# Substitutions in a minibinder against a macro domain-containing protein

The target is a macro domain-containing protein from Arsenophonus apicola.

Target sequence: MHKRIMMKKGDIIHLPVDAIVNAARASLRPGGGVSGAIHRAAGPKLKKLCQQQRHQQGSCQTGRAVITDAGNLPSRKVIHAVGPVWWWGWRATLKQSQLACAYQNSLLLAVEHGLQTIAFPAISTGHYHFPRVLAARIAITTVRDFLKSNHVISQVIFVCFKEKDAAIYRAALDFYLIGENDL

Starting binder: DEKFIDADDLLDLVMMMTKDYMKAHDPNDPKMIALMAKLEKIYNAGTADKKIVTALYKEFKELIQ

Predicted complex (target, then binder):
């Protein structure tokens, strides 16, 4: 049993963690799926914070992340991470690296802001079409490797809305965390 | 858990796990090579049967125990 990495089936908007991660667009404008749910639950203050971020820093490039306050969400912060769009395996190595970077940069922002508990949705597997099994492997192994060298983050939660995705994450966590007794 | 994963996703999962396991332990394990050959045959045929893929997933899990 692992204490620092877990998954939950549910809705990320209810988690009272230090930060939830939004599967964001480069423009930081509200979208569909989990991004839409986060913006609706956070209220209009989140949209204003994203507008301010966009005016000050421009769009958020693929593989990068930015941080805002969370509006009406129970979390302290929202980390807006931009994953790649999957094009039928076109440039698959780059896309895999960009997805890993989205997770890495989210965790680095969390550490930089003194945040210890972080929840991730599935990034890039909705409208961005990243193959969900490959995305799960990248998410899990990237977080695993980060936590092995960083002891400030006390917990990462993968939040899966649908049972199908939860089943994939449970199977992948069970396999990819074999031998990781300190996590 | 595998009952909630469709046949195509489960095939992807087992193939990916088998490749990663072989790389980390023994790329020449004859039982893993045989398992991978069965998985590749299903993948190349383009028709993943849920019952067959589930059985291969269970075989994989037994082999790594």
């Amino acid at each position: 049993m692992h204490k620092r990495i877990m998954m939950k089936k549910g809705d990320i908007i209810h988690l009272p963690v230090d930060a939830i991660v939004n599967a964001a667009r480069a423009s930081l404008r509200p979208g569909g799926g989990v991004s839409g749910a986060i913006h609706r639950a956070a209220g209009p203050k989140l949209k204003k914070l994203c507008q301010q971020q966009r005016h000050q820093q421009g769009s958020c490039q693929t593989g990068r992340a930015v941080i805002t306050d969370a509006g009406n969400l129970p979390s302290r912060k929202v980390i807006h991470a931009v994953g790649p769009v999957w094009w039928w395996g076109w440039r698959a190595t780059l896309k895999q690296s960009q997805l890993a970077c989205a997770y890495q940069n989210s965790l680095l922002l969390a550490v930089e802001h003194g945040l210890q508990t972080i929840a991730f949705p599935a990034i890039s597997t909705g409208h961005y079409h990243f193959p969900r099994v490959l995305a799960a492997r990248i998410a899990i192994t990237t977080v695993r490797d980060f936590l092995k060298s960083n002891h400030v983050i006390s917990q990462v939660i993968f939040v899966c809305f649908k049972e199908k995705d939860a089943a994939i994450y449970r199977a992948a966590l069970d396999f990819y965390l074999i031998g990781e007794n300190d996590l | 858990d595998e009952k909630f994963i469709d046949a195509d996703d489960l095939l992807d999962l087992v193939m990916m796990m088998t490749k990663d396991y072989m790389k980390a332990h023994d790329p020449n394990d004859p039982k893993m090579i045989a398992l991978m050959a069965k998985l590749e045959k299903i993948y190349n045929a383009g028709t993943a049967d849920k019952k067959i893929v589930t059985a291969l997933y269970k075989e994989f899990k037994e082999l790594i125990q």

Every structure and binding outcome here comes from prediction, and none has been measured.

## 1. Positions 5 and 57

The binder's I5, in the opening loop, rests against target A167 and I168, while its Y57, in helix 3, grazes target A171. Does I to F at position 5, with Y to N at position 57, give the target a stronger partner?

No, a far weaker one is predicted, with no reliable placement on the target. The ring may be too bulky, though losing the tyrosine could also matter.

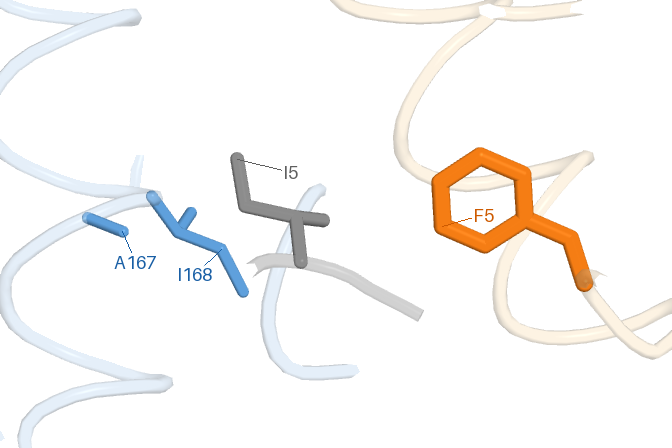
I to F at position 5, overlaid on the earlier pose near target A167 and I168, with the old side chain gray, the new orange and target residues blue. Throughout, dashed lines are the polar contacts of just the one model drawn; only those that persist from model to model count as bonds in the text.

## 2. Positions 4 and 17

The binder's loop residue F4 touches target E163, and its M17, in helix 1, meets target A171, F175 and Y176. True or false: F to D at position 4, with M to I at position 17, boosts affinity?

False; predicted affinity falls sharply, and no convincing complex forms. Aspartate may repel E163, and branched isoleucine may fit poorly where flexible methionine lay.

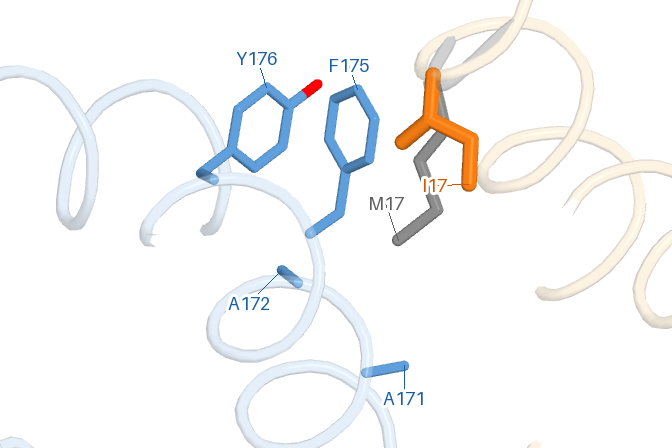
M to I at position 17, near target A171, F175 and Y176.

## 3. Positions 4 and 13

Binder F4 lies against target E163, and binder L13, in helix 1, against target V133. What's the verdict on F to K at position 4 with L to A at position 13?

Unfavourable, with much weaker predicted binding. The binder sits differently, and neither new residue keeps hold of the target. Alanine may be too small to cover V133.

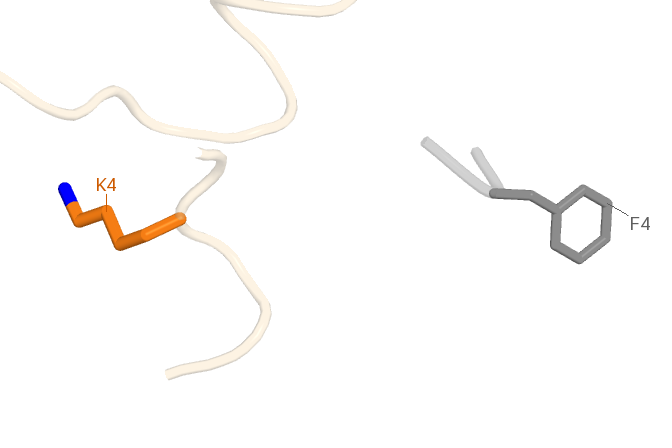
F to K at position 4, with the old binder overlaid on the new pose.

## 4. Positions 6 and 13

The binder's loop residue D6 forms a salt bridge with target K164, and its L13 touches target V133. How does binding shift, if at all, with D to E at position 6 and L to S at position 13?

It shifts downward in the prediction. The binder moves, pairing E6 with target R29 and R54 and leaving S13 without a lasting contact. Twice now, shrinking L13 accompanies a changed pose, suggesting that leucine helps seat the helix.

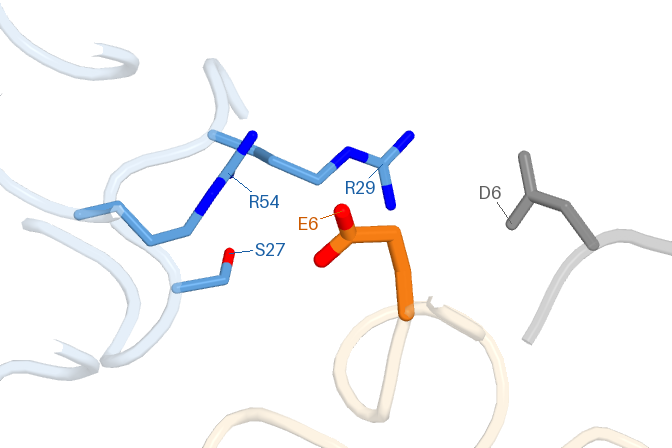
D to E at position 6 near target S27, R29 and R54, with the old binder overlaid on the new pose.

## 5. Positions 16 and 17

In helix 1, binder M16 spans target V133, L134, R137 and Y176, while its neighbour M17 meets target A171, F175 and Y176. Does M to V at position 16, with M to Q at position 17, make a stronger partner?

No, a much weaker one is expected, and its position is uncertain. Shortening one side chain and making the other polar probably erodes hydrophobic packing.

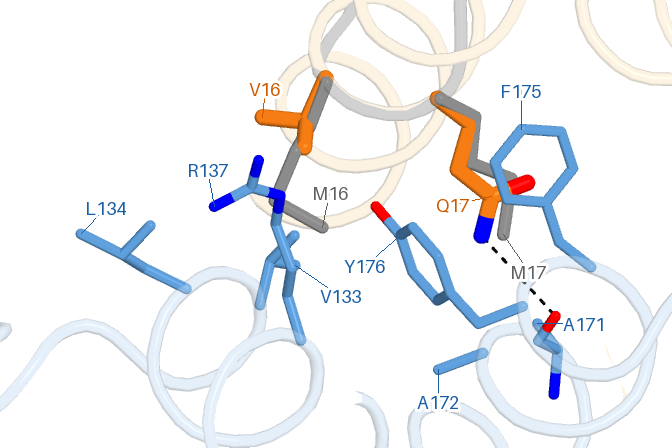
M to V at position 16 and M to Q at position 17, near target V133, R137, F175 and Y176.

## 6. Positions 4 and 20

Binder F4 touches target E163. Binder D20, in helix 1, makes a salt bridge to target R137 and a hydrogen bond to target Y176. True or false: F to V at position 4, with D to G at position 20, raises affinity?

False; computed affinity drops steeply, with no dependable pose. Glycine cannot make either side-chain bond and may also loosen the helix.

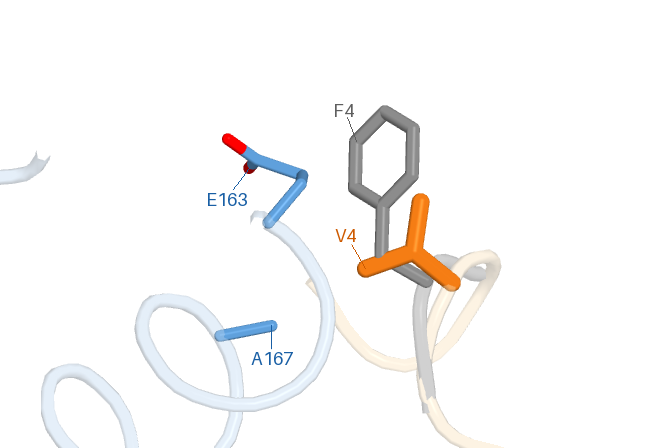
F to V at position 4, near target E163 and A167.

## 7. Positions 1 and 20

At the binder's tip, D1 pairs with target R170 but lies near the like-charged target E163. Binder D20 holds target R137 and Y176. What's the verdict on D to H at position 1 with D to K at position 20?

Strongly unfavourable for predicted binding. The pose changes, and neither new residue steadily engages the target. Repulsion between lysine and R137 is a plausible contributor.

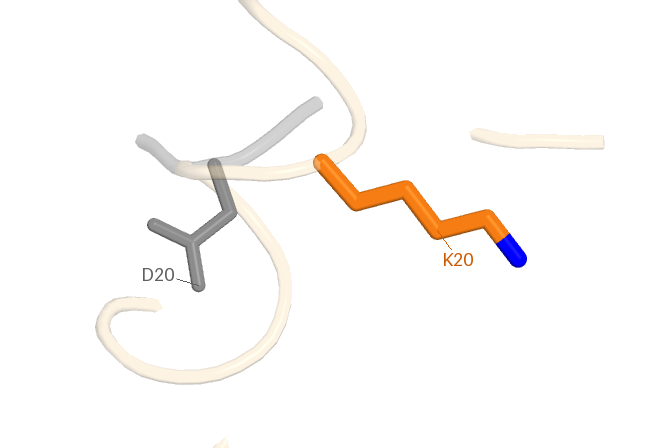
D to K at position 20, with the old binder overlaid on the new pose.

## 8. Positions 1 and 13

With binder D1 bridging to target R170 and binder L13 on target V133, which way does binding move after D to K at position 1 and L to M at position 13?

Modelled binding moves far downward, and the binder finds no clear seat. Lysine may repel R170, and methionine may fit V133 less snugly.

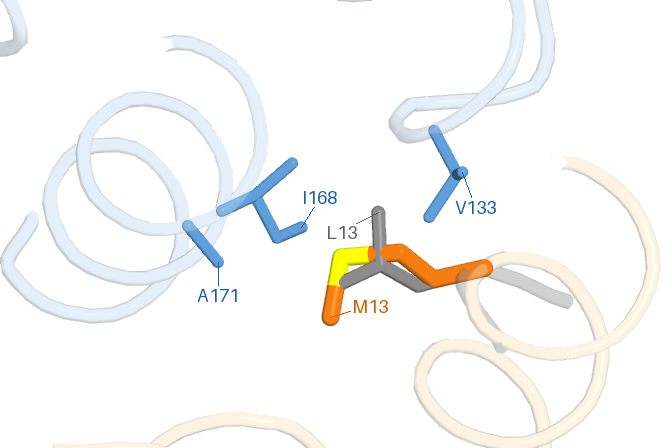
L to M at position 13, near target V133, I168 and A171.

## 9. Positions 1 and 16

Binder D1 pairs with target R170, and binder M16 covers the patch around target L134. Does D to G at position 1, with M to Q at position 16, yield a stronger partner than the best design so far, still the starting one?

No, a far weaker one is predicted, without a trustworthy pose. Losing a salt bridge and putting an amide on a greasy patch could both contribute.

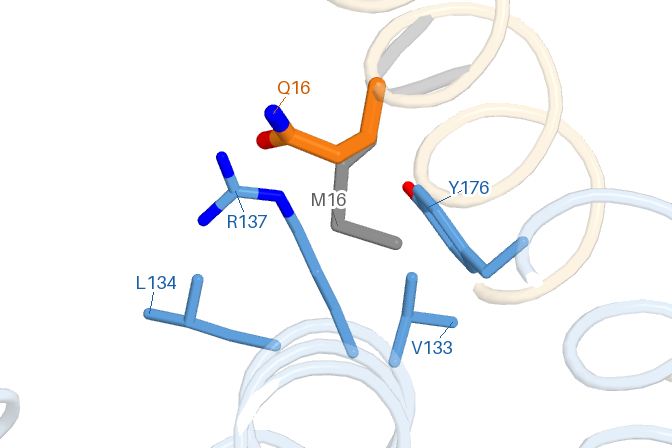
M to Q at position 16, near target V133, L134, R137 and Y176.

## 10. Positions 4 and 14

Binder F4 leans on target E163, while binder V14, in helix 1, has no regular target contact. True or false: F to K at position 4, with V to T at position 14, boosts affinity?

True, predicted affinity goes up, and both substitutions carry forward. K4 forms a salt bridge with E163, despite the nearby positive target R170. Binder K61 gains a bridge to target D174, and binder M17 leaves target A171. The new charge pairs likely help, though T14's share is unknown. This also casts suspicion on the alanine in step 3.

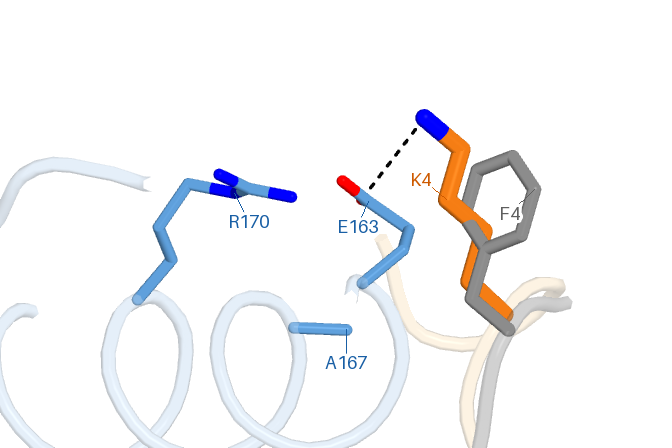
F to K at position 4, near target E163, A167 and R170.

## 11. Positions 17 and 49

Binder M17 now rests on target F175 and Y176, while the binder's loop residue D49 has no steady target partner. What's the verdict on M to L at position 17 with D to E at position 49?

Unfavourable, with weaker predicted binding. L17 keeps both aromatic neighbours, and binder D20 gains contact with F175. However, binder D9, M16 and K61 lose target V133, L134 and D174 respectively, so the helices may have shifted subtly.

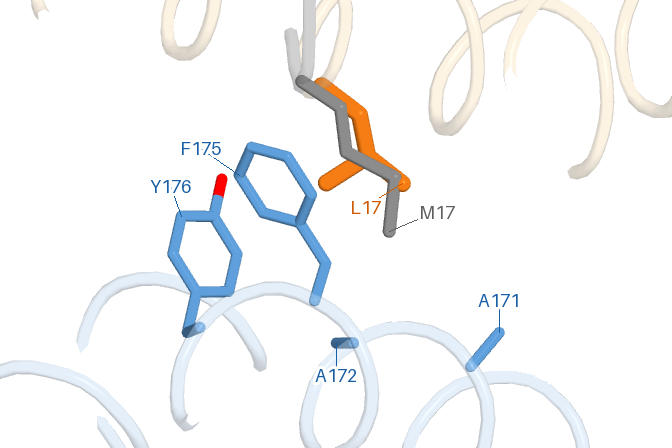
M to L at position 17, near target A171, F175 and Y176.

## 12. Positions 1 and 20

Binder D1 bridges to target R170, and binder D20 bonds to target R137 and Y176. How does binding respond to D to A at position 1 with D to T at position 20?

It is predicted to fall a long way, leaving the pose unresolved. Both substitutions remove an acid facing an arginine, and either loss could be responsible.

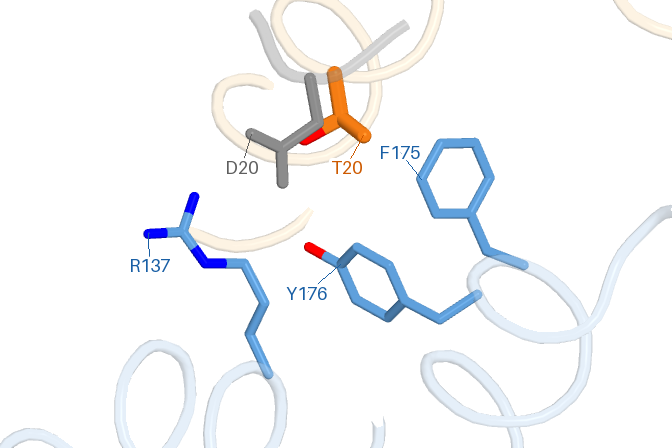
D to T at position 20, near target R137, F175 and Y176.

## 13. Positions 6 and 44

In the best design so far, neither D6 nor N44, in helix 2, consistently touches the target. Does D to E at position 6, with N to K at position 44, give a stronger partner?

Yes, a far stronger one is predicted, and both substitutions stay. Neither new residue makes a steady target contact, so contacts don't explain the gain.

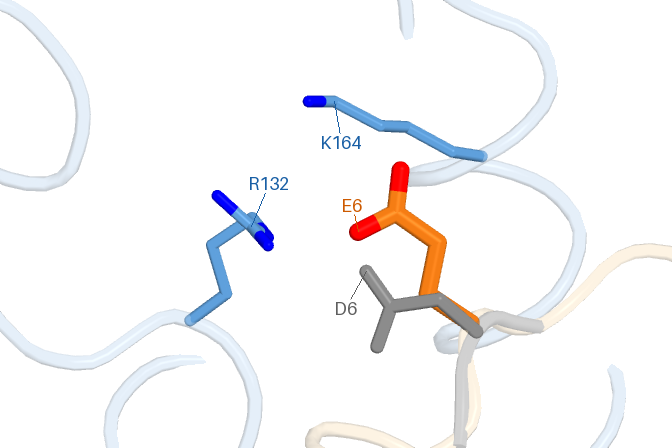
D to E at position 6, near target R132 and K164.

## 14. Positions 2 and 47

The binder's loop residues E2 and T47 have no persistent target contacts. True or false: E to V at position 2, with T to N at position 47, increases affinity?

False; computed affinity stays about level, and neither substitution is kept. V2 brushes target A171, and binder K4 no longer lies close to target R170, apparently to little net effect.

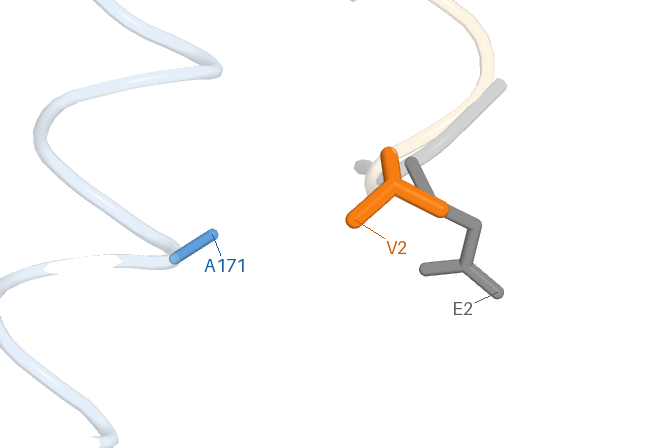
E to V at position 2, near target A171.

## 15. Positions 6 and 16

Binder E6 has no firm target contact, while binder M16 covers target V133, L134, R137 and Y176. What's the verdict on E to I at position 6 with M to E at position 16?

Unfavourable: predicted binding weakens. I6 only skims target R132. E16 forms a salt bridge with R137 but loses the other neighbours, suggesting that a charge pair cannot replace hydrophobic cover here. Giving up E6 may also cost something.

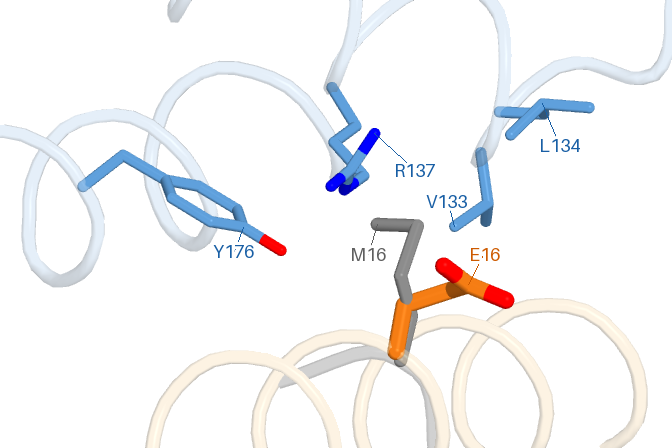
M to E at position 16, near target V133, L134, R137 and Y176.

## 16. Positions 16 and 43

Binder M16 still covers that patch, and binder Y43, in helix 2, makes no lasting target contact. How does binding shift with M to W at position 16 and Y to K at position 43?

It shifts upward in the prediction, and both substitutions are kept. W16 lies against target L134 and R137, giving up V133 and Y176. Its broad ring may suit leucine and arginine alike, though K43 could contribute indirectly.

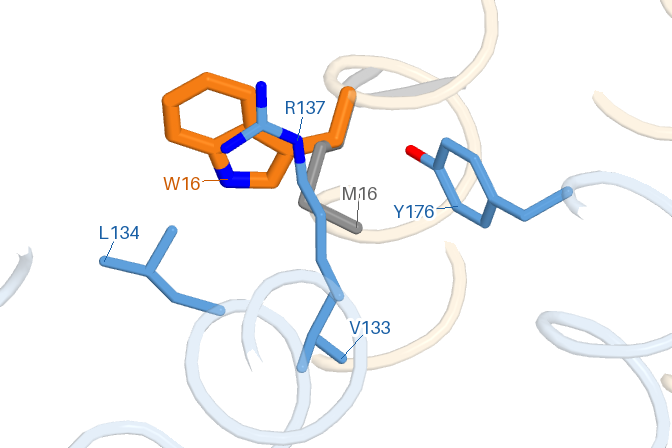
M to W at position 16, near target V133, L134, R137 and Y176.

## 17. Positions 20 and 57

Binder D20 holds target R137 and Y176, and binder Y57 just reaches target A171. Does D to V at position 20, with Y to I at position 57, make a stronger partner?

No, a far weaker one is predicted, with no settled placement. Valine cannot reproduce aspartate's polar bonds, a likely problem shared by every replacement tried there.

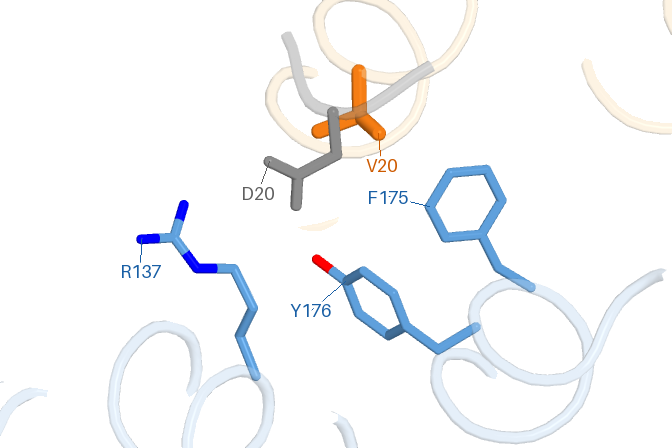
D to V at position 20, near target R137, F175 and Y176.

## What this target wants

The best design overall comes from step 16. It carries K4, E6, T14, W16, K43 and K44, and is predicted to bind far better than the start.

Final binder: DEKKIEADDLLDLTMWMTKDYMKAHDPNDPKMIALMAKLEKIKKAGTADKKIVTALYKEFKELIQ

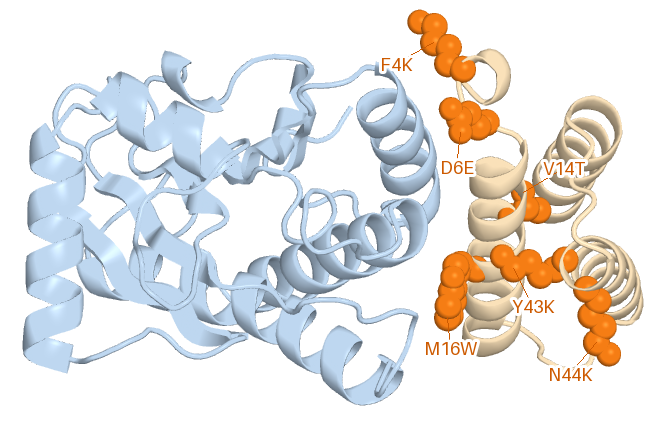
The final complex, with the target pale blue, the binder pale orange and side chains that differ from the start as orange spheres.

The predictions favour a binder whose helix 1 offers a hydrophobic face flanked by acids. Its L13 covers target V133, its large W16 meets target L134 and R137, and its flexible M17 lies on target F175 and Y176. On either side, binder D9 pairs with target R132, and binder D20 bonds to target R137 and Y176.

Around this core, binder I5 rests on target A167 and I168, and binder Y21, F60 and I64 gather around target F175. Binder lysines 4 and 61 complement target E163 and D174.

The predictions discourage removing the acid at position 20, shrinking L13, replacing M17, or putting a small or polar residue at position 16. Because the substitutions come in pairs, each of these preferences remains an inference.